Designing an antibody Fv against a CsbD family protein

A lysine on one of the target's helices stands out at this site, because the starting antibody surrounds it with both aromatic rings and carboxylates. The target is a CsbD family protein from Nitrospirota, possibly a single domain of it. All structures and outcomes here are a model's predictions, plausible but unverified by experiment.

Target sequence: MNKEQFKGNWNQFKGEVKKKWGKFTDDELTQIEGDYDKFKGRAQELYGDQKEEVNKWTEDWQAKNQPVR

Starting Fv: VH: QVQLQQSGAELMKPGASVKISCKATGYTFTKYWIEWVKQRPGHGLEWIGEIYPSDGDTHYNEKFKGKATFTADKSSNTAYMQLSSLTSEDSAVYYCARFDVDGKAKIDYWGQGTSVTVSS VL: DIKMTQSPSSMYASLGERVTITCKASQDIINFLNWFQQKPGKSPKTLIYRASKLADGVPSRFSGSGSGQDYSLTISSLEYEDMGIYYCLQVDSLPETFGSGTKLEIK

Computed backbone of the complex, before any changes:
């Protein structure tokens, strides 16, 4: 996962992650502020055993929202 | 119990605008997305877009940008969709619906629908 | 946009038959799929979410299966009240997109 791309897409990602993964509240997302390491850490803390589903969805989302080469 | 109560049927002239309401009861309005869906006879269901009432964040299907505008009033627990520059293509039943969170990713409650008829 | 190809568009089936309706997504939607039933003059009703999870109050004769791009709704033994139109919806990516619908009638 490219940390700069994640941060660059943060505003769009933030809306979609709130929808899919509701344990990421507005307060949680404000603390993350597009920092990929913080996002991963919170996914582990909030979802534990389900963190792989969150991570897989995040990776798939990022791949689908890449700029066209 | 969760309920989404929509405003009544509308008979409109071409070129006018209409505003459809969706009043939410039985849950915390600001914690769920409200989806908007169009249904025309013979055309199935189309997703128009959605609004998050807490902060007013929206996503629009590109097909409906410039046609539909979403707002939400937290004090009355009511979401609105305005349709502008009406044509016969806008004649449909419109639904609001609630999107459930926490990885379920389902629409769990639907409004009763609002019929909009556009005639000259 | 992810295209949802739903089939068949309509069908007749007998009481007690096993009925299967399919949706194919143009991309992997990682099980973010809803199935709905809509009866005439009524709002849609959610049957299945996350491709395979039964919504509350939905009879156990309904089930969902599939993964990746290929998904199915099955009614194990058709009952009279199951007549209506069935839709799939992918909620993996914006814009959300519906299948075209399957009209189910009992002969």

Numbering is sequential along each chain. The lysine is target Lys19: heavy-chain Trp33 and Phe99 lie against it, while heavy-chain Glu35 and Glu50 and light-chain Glu96 pair with its charge. Each design is compared with the parent sequence, the best found up to that point.

Design 1. Note: heavy-chain Asp102→Pro + light-chain Asp28→Glu + light-chain Asp92→Met is expected to weaken the complex greatly. In the parent, light-chain Asp92 forms a salt bridge with target Lys64, which methionine cannot do. Light-chain Asp28 also hydrogen-bonds to that lysine, and heavy-chain Asp102 only grazes the target. The variant cannot be placed reliably, so the lost charge is just one possible cause.

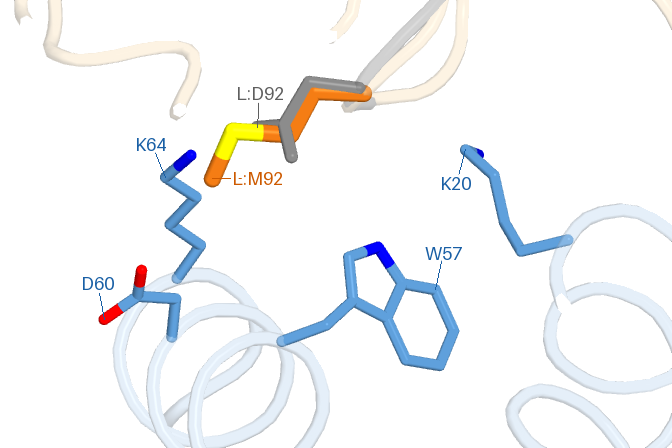
Light-chain Asp92→Met, laid onto the parent's pose near target Lys20, Trp57, Asp60 and Lys64, with old side chains gray, new ones orange and target residues blue. In every panel, a dashed line is a polar contact in that particular model; some don't hold up in repeat predictions, and the text doesn't count them.

Design 2. After heavy-chain Glu35→Asp + light-chain Phe32→Asp, the binder is predicted to gain affinity over the parent sequence. The shorter heavy-chain acid keeps its salt bridge to target Lys19. Light-chain position 32 trades packing against target Lys20 and Trp57 for a salt bridge to Lys20, and heavy-chain Asp102 engages target Gly22, Tyr47 and Gln50. Acids plausibly suit this lysine-rich surface, though neither mutation is tested alone. Both are carried forward.

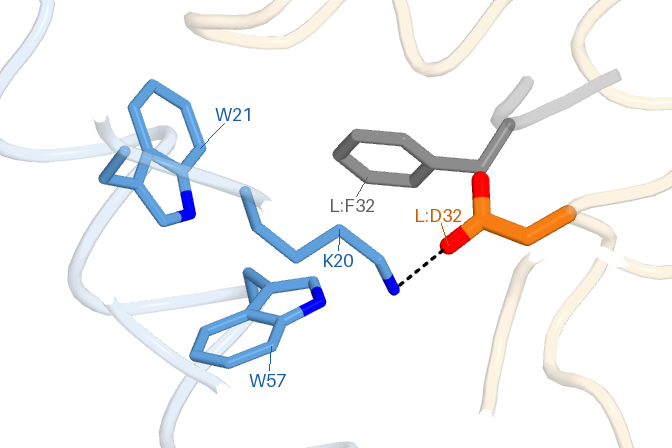
Light-chain Phe32→Asp with target Lys20, Trp21 and Trp57.

Design 3. Predicted affinity following heavy-chain Asp55→Glu + Val101→Trp + Gly103→Thr turns out much lower. In the parent, heavy-chain Asp55 pairs with target Lys18, while the other two positions skim the region around target Lys20. All three side chains grow, so crowding is conceivable, but no dependable binding geometry emerges to confirm it.

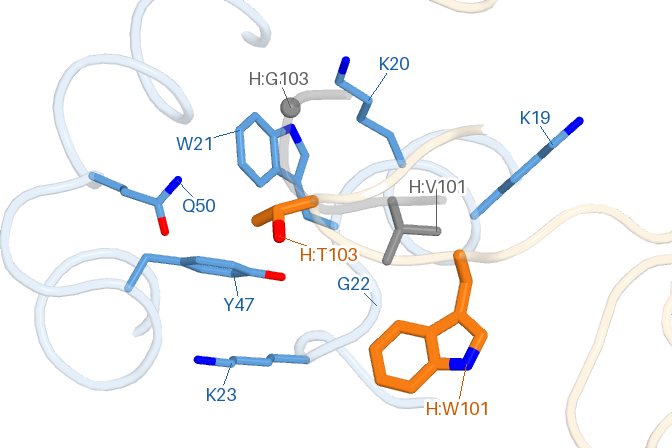
Heavy-chain Val101→Trp + Gly103→Thr with target Lys19 through Lys23, Tyr47 and Gln50.

Design 4. Note: heavy-chain Glu50→Gln + light-chain Asp28→Gly + light-chain Asp92→Asn is expected to weaken the complex severely. Three negative charges disappear, including those that pair heavy-chain Glu50 with target Lys19 and light-chain Asp92 with target Lys64. Amides can hydrogen-bond but cannot balance a lysine's charge. That is a likely explanation, although the variant's placement is uncertain.

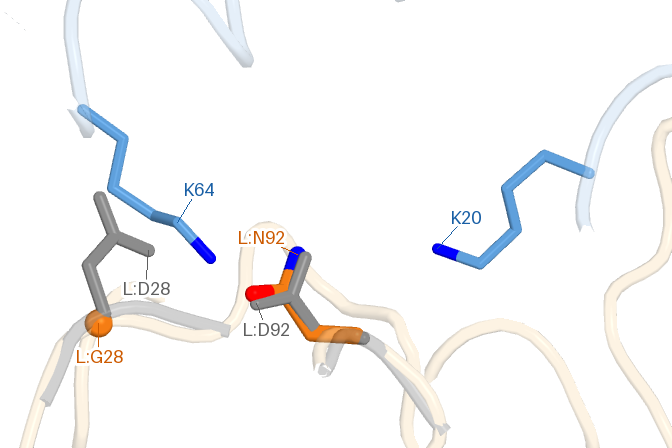
Light-chain Asp92→Asn + Asp28→Gly, laid onto the parent's pose beside target Lys20 and Lys64.

Design 5. After heavy-chain Glu50→Asp + heavy-chain Gly103→Thr + light-chain Asp32→Phe, the binder should show a gain in modelled affinity. Heavy-chain Asp50 retains the salt bridge to target Lys19, and heavy-chain Thr103 reaches target Gln50, which glycine did not. The restored light-chain Phe32 gives up the salt bridge to target Lys20 and rests against Lys20, Trp21 and Trp57. Both an acid and a ring at this position have thus appeared in improved designs. This becomes the parent sequence.

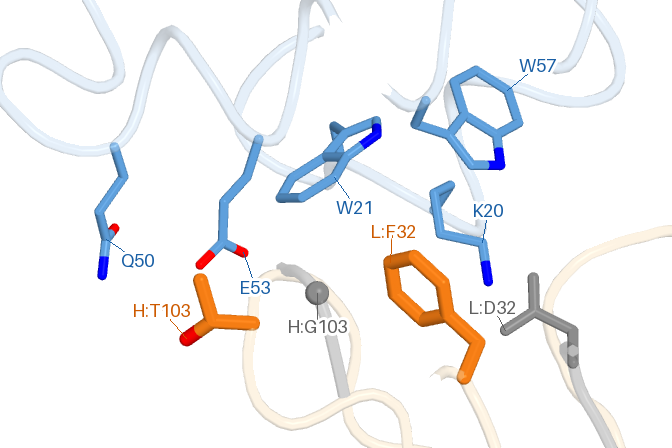
Light-chain Asp32→Phe + heavy-chain Gly103→Thr with target Lys20, Trp21, Gln50, Glu53 and Trp57.

Design 6. Computed affinity following heavy-chain Trp33→Tyr + heavy-chain Lys106→Gln + light-chain Ile30→Phe is far lower. Heavy-chain Tyr33 still meets target Lys19 but no longer Lys18, and heavy-chain position 106 makes no lasting contact in either form. Light-chain Phe30 adds target Lys56 to its neighbours Trp57 and Asp60. Meanwhile heavy-chain Asp102 and His59 lose hydrogen bonds to the target backbone, which may outweigh the extra packing.

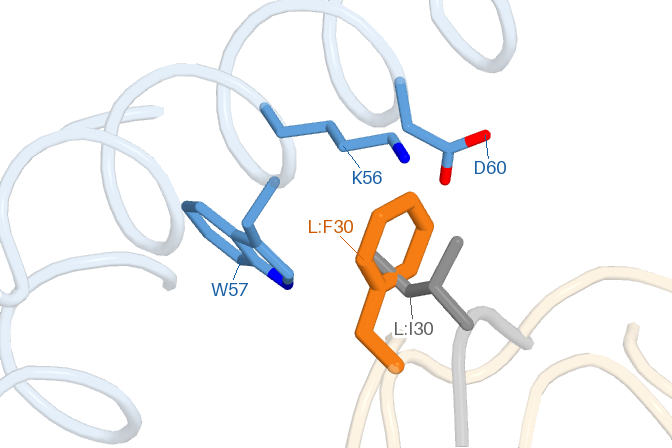
Light-chain Ile30→Phe with target Lys56, Trp57 and Asp60.

Design 7. Note: heavy-chain Val101→Tyr + light-chain Asp28→Glu + light-chain Ile29→Asn is expected to strengthen the complex. Heavy-chain position 101 shifts its contact from target Lys19 to Gly22, where the absence of a side chain may let a flat ring approach. Light-chain Asn29 takes over from position 28 in making a backbone hydrogen bond to target Lys64, and Glu28 avoids the former closeness to the like-charged target Asp60. Heavy-chain Asp102 and Thr103 also gain packing. The three mutations share the credit and enter the parent sequence.

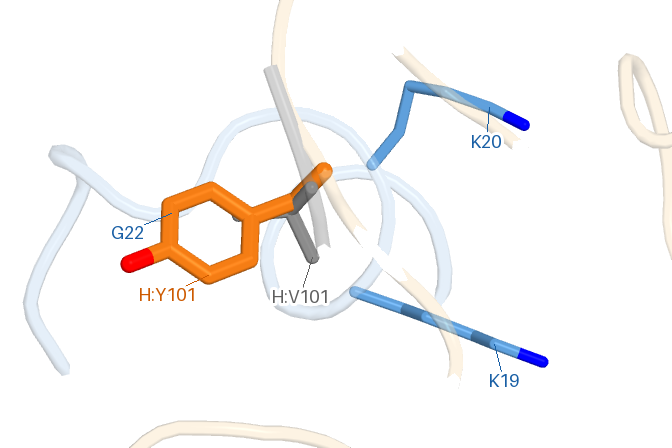
Heavy-chain Val101→Tyr with target Lys19, Lys20 and Gly22.

Design 8. After heavy-chain Trp33→Tyr + heavy-chain Lys104→Gln + light-chain Ile30→Phe, the binder is predicted to lose affinity. The smaller heavy-chain ring again keeps target Lys19 and releases Lys18, while heavy-chain position 104 stays clear of the target. Light-chain Phe30 reaches target Lys56 and Asp60, but heavy-chain Thr103 loses target Trp21 and Glu53. Packing gained in one loop may be paid for in another.

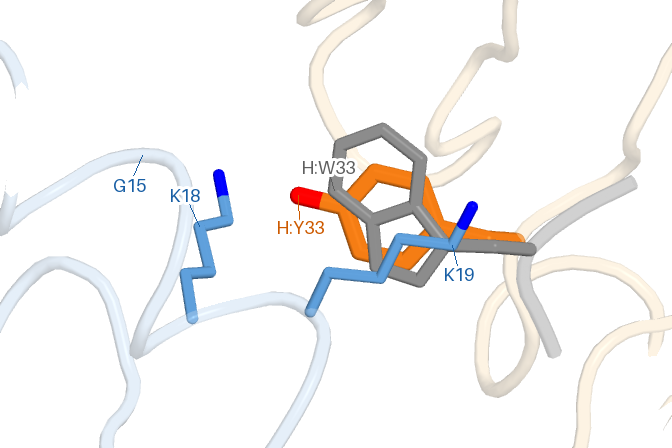
Heavy-chain Trp33→Tyr with target Gly15, Lys18 and Lys19.

Design 9. Modelled affinity following heavy-chain Trp33→Phe + heavy-chain Asp50→Glu + light-chain Asn29→Ile turns out far lower. Two mutations restore starting residues, and the third shrinks the ring that spans target Lys18 and Lys19. Changing both a ring and an acid around Lys19 may spoil its fit, but the model offers no trustworthy arrangement to inspect.

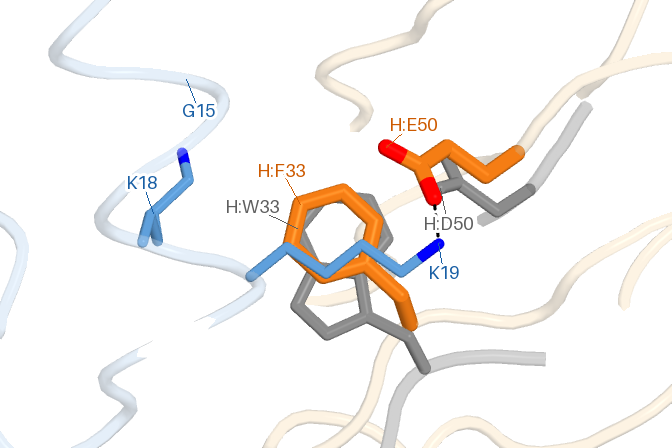
Heavy-chain Trp33→Phe + Asp50→Glu with target Gly15, Lys18 and Lys19.

Design 10. Note: heavy-chain Trp33→Glu + heavy-chain Tyr52→Ile + light-chain Val91→Glu is expected to weaken the complex sharply. The heavy-chain mutations remove aromatic faces from target Lys18 and Lys19. Light-chain Val91 binds target Lys20 through its backbone, a bond that needs no acid. With the binding mode unresolved, we can only infer that extra charge does not replace rings, which suit the hydrocarbon stem of a lysine.

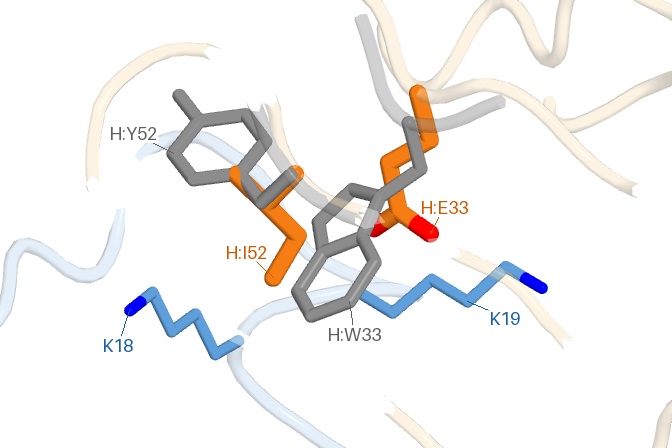
Heavy-chain Trp33→Glu + Tyr52→Ile, laid onto the parent's pose beside target Lys18 and Lys19.

Design 11. After light-chain Glu28→Gln + Ile30→Val + Leu94→His, the binder shows a large predicted loss in affinity. The first two positions only brush target Lys64 in the parent, whereas light-chain Leu94 lies against target Glu16 and hydrogen-bonds to it through the backbone. A polar ring may fit there poorly, but the variant has no reliable placement.

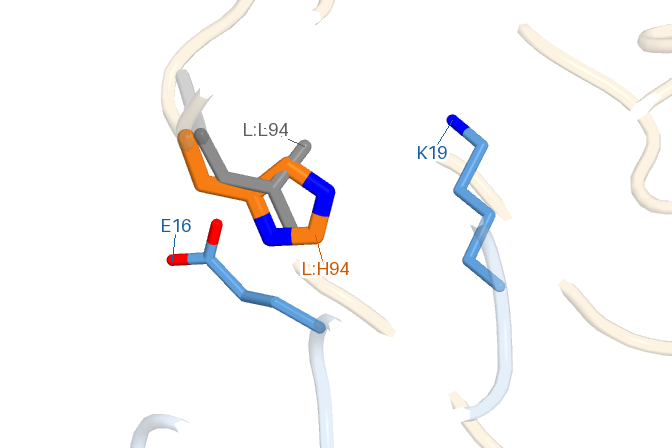
Light-chain Leu94→His, laid onto the parent's pose beside target Glu16 and Lys19.

Design 12. Predicted affinity following heavy-chain Lys106→Gln + light-chain Asn31→His is much lower. Light-chain Asn31 hydrogen-bonds to target Lys56 and Asp60, as suits an amide that both accepts and donates. Histidine keeps no stable contact. This loss is the likelier cause, although an indirect effect of heavy-chain position 106, away from the target, remains possible.

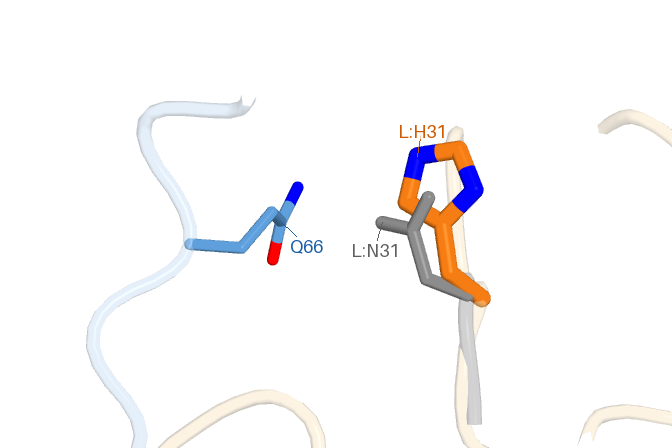
Light-chain Asn31→His with target Gln66, the parent binder laid onto the new pose.

Design 13. Note: light-chain Glu28→Asp + Asn29→Glu + Phe32→Leu is expected to weaken the complex substantially. Leucine offers neither the broad ring that meets target Lys20, Trp21 and Trp57 nor the charge that paired with Lys20 in design 2. Light-chain Asn29, bonded to target Lys64, is replaced too. The complex is too uncertain to separate these effects.

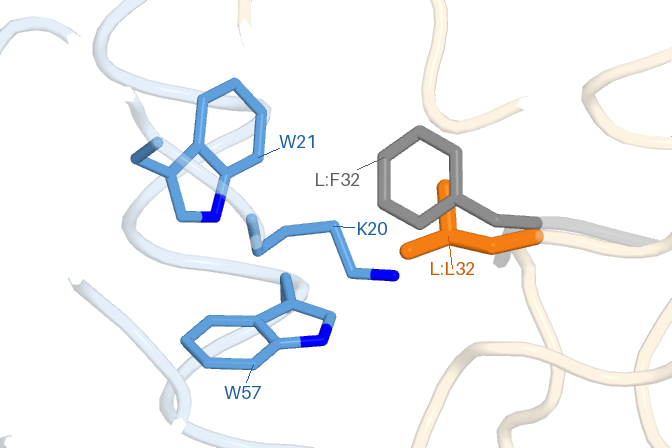
Light-chain Phe32→Leu, laid onto the parent's pose beside target Lys20, Trp21 and Trp57.

Design 14. After heavy-chain Asp57→Glu + light-chain Ser93→Asp + light-chain Glu96→Asp, the binder is expected to lose affinity. Heavy-chain Glu57 keeps its salt bridge to target Lys18 but approaches target Asp26. Light-chain Asp93 keeps the bond to target Asn65 and adds Trp61 and Lys64, yet sits near target Glu16. Light-chain Asp96 loses the salt bridge to target Lys19, apparently being too short. That loss and the like-charge neighbours probably outweigh the gains.

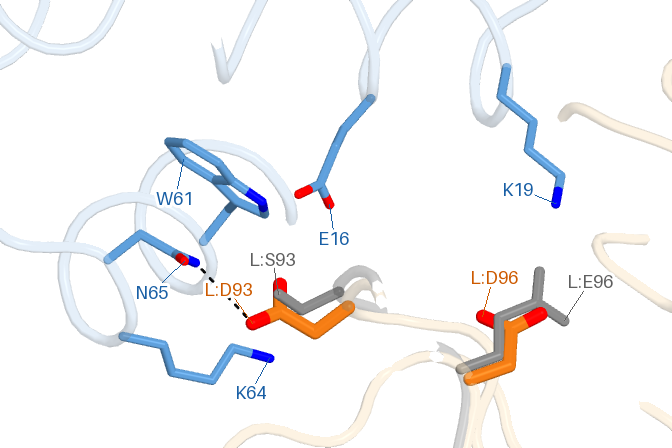
Light-chain Ser93→Asp + Glu96→Asp with target Glu16, Lys19, Trp61, Lys64 and Asn65.

Design 15. Computed affinity following heavy-chain Phe99→Ser + light-chain Asn29→Asp + light-chain Asn31→Ser turns out far lower. The parent uses these residues to flank target Lys19 and to hydrogen-bond to target Lys64, Lys56 and Asp60. Serine lacks both the surface of phenylalanine and the reach of asparagine, so either substitution could matter. The model does not settle on a complex.

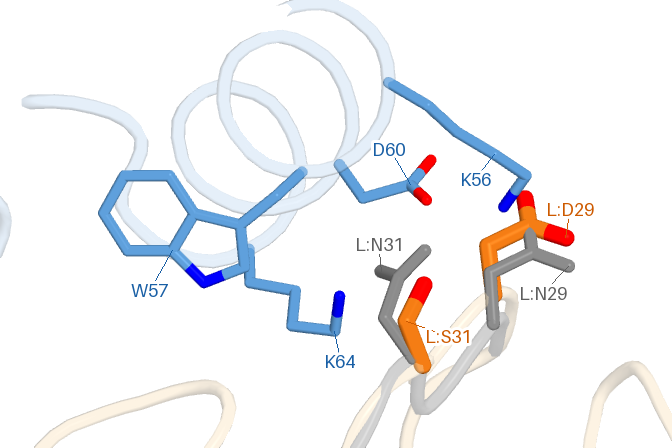
Light-chain Asn31→Ser + Asn29→Asp, laid onto the parent's pose beside target Lys56, Trp57, Asp60 and Lys64.

Design 16. Note: heavy-chain Thr103→Gly + Lys104→Gln is expected to weaken the complex. Glycine makes a backbone hydrogen bond with target Lys20 but gives up threonine's packing against target Trp21, Gln50 and Glu53. Heavy-chain Asp102 also loses Trp21. Since heavy-chain position 104 has no persistent contact, the lost packing is the more direct explanation.

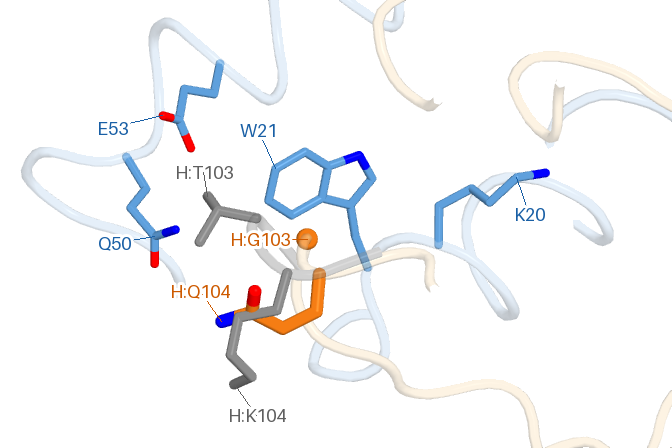
Heavy-chain Thr103→Gly + Lys104→Gln with target Lys20, Trp21, Gln50 and Glu53.

Design 17. After heavy-chain His59→Thr + heavy-chain Asp102→Gln + light-chain Glu28→Trp, predicted affinity falls steeply. In the parent, heavy-chain Asp102 hydrogen-bonds to target Lys20, Gly22 and Tyr47, and heavy-chain His59 to the backbone of target Gly15. Such bonds depend on exact reach, which the replacements may miss, while tryptophan adds bulk near target Lys64. No credible geometry is available to check this.

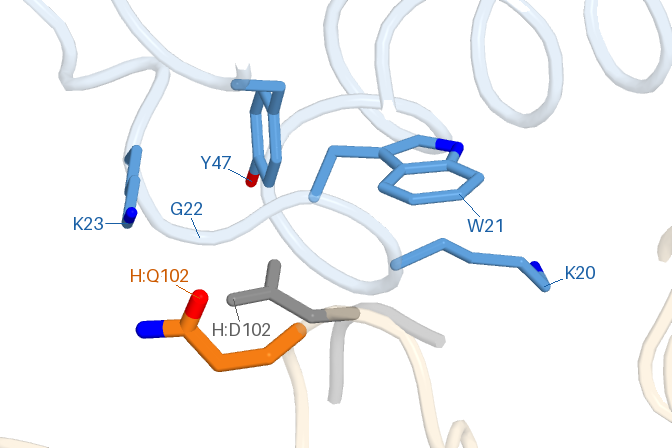
Heavy-chain Asp102→Gln with target Lys20, Trp21, Gly22, Lys23 and Tyr47.

Design 18. Modelled affinity following heavy-chain Lys104→Gln + light-chain Ile30→Phe is much lower. Heavy-chain position 104 remains out of contact. Light-chain Phe30 again reaches target Lys56 and Asp60, but light-chain Ile2 and Asn29 lose target Lys64, and heavy-chain Thr103 loses target Glu53. Design 8 contains both mutations and suffers less, so its heavy-chain Trp33→Tyr is probably not the source of its loss. The contacts do not clearly explain the difference.

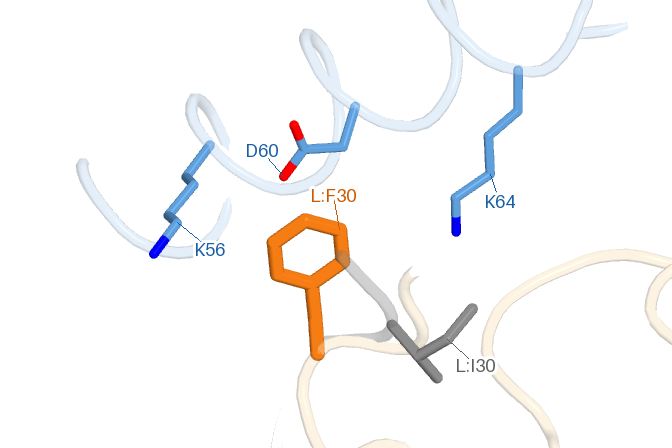
Light-chain Ile30→Phe with target Lys56, Asp60 and Lys64.

The best overall is design 7, with a confidently modelled interface and predicted binding far better than the start. It carries heavy-chain Glu35→Asp + Glu50→Asp + Val101→Tyr + Gly103→Thr and light-chain Asp28→Glu + Ile29→Asn.

Final Fv: VH: QVQLQQSGAELMKPGASVKISCKATGYTFTKYWIDWVKQRPGHGLEWIGDIYPSDGDTHYNEKFKGKATFTADKSSNTAYMQLSSLTSEDSAVYYCARFDYDTKAKIDYWGQGTSVTVSS VL: DIKMTQSPSSMYASLGERVTITCKASQENINFLNWFQQKPGKSPKTLIYRASKLADGVPSRFSGSGSGQDYSLTISSLEYEDMGIYYCLQVDSLPETFGSGTKLEIK

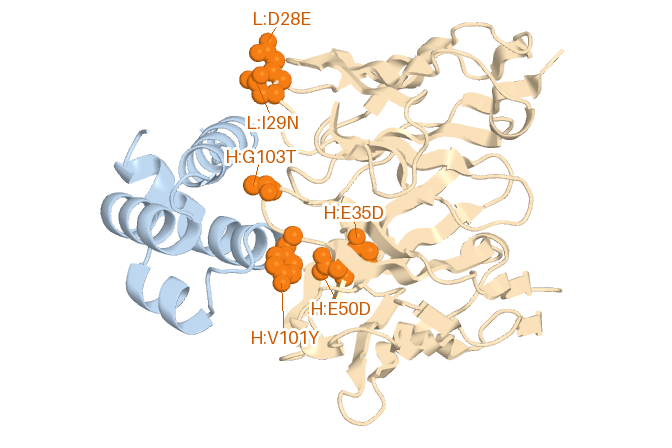
The final complex, with the target pale blue, the binder pale orange and side chains that differ from the start as orange spheres.

The predictions favor a binder that meets this target's lysines with both charge and aromatic surface. Target Lys19 takes short acids at heavy-chain positions 35 and 50, the longer glutamate at light-chain 96, and rings at heavy-chain 33 and 99. Target Lys18 takes heavy-chain Tyr52, Asp55 and Asp57, and target Lys64 takes light-chain Asp92.

Around target Trp21 and Gly22, the favored residues are a flat ring at heavy-chain 101, a compact hydrogen-bonding acid at 102 and threonine at 103, with light-chain Phe32 against target Lys20, Trp21 and Trp57. The mixed charges of target Lys56 and Asp60 suit the neutral amide of light-chain Asn31.

The predictions discourage neutralizing the lysine-paired acids, removing the rings around target Lys18 and Lys19, enlarging light-chain Ile30 to phenylalanine, and bringing acids close to target Glu16, Asp26 or Asp60. Because the mutations come in groups, these preferences are inferences about combinations and remain tentative for any single residue.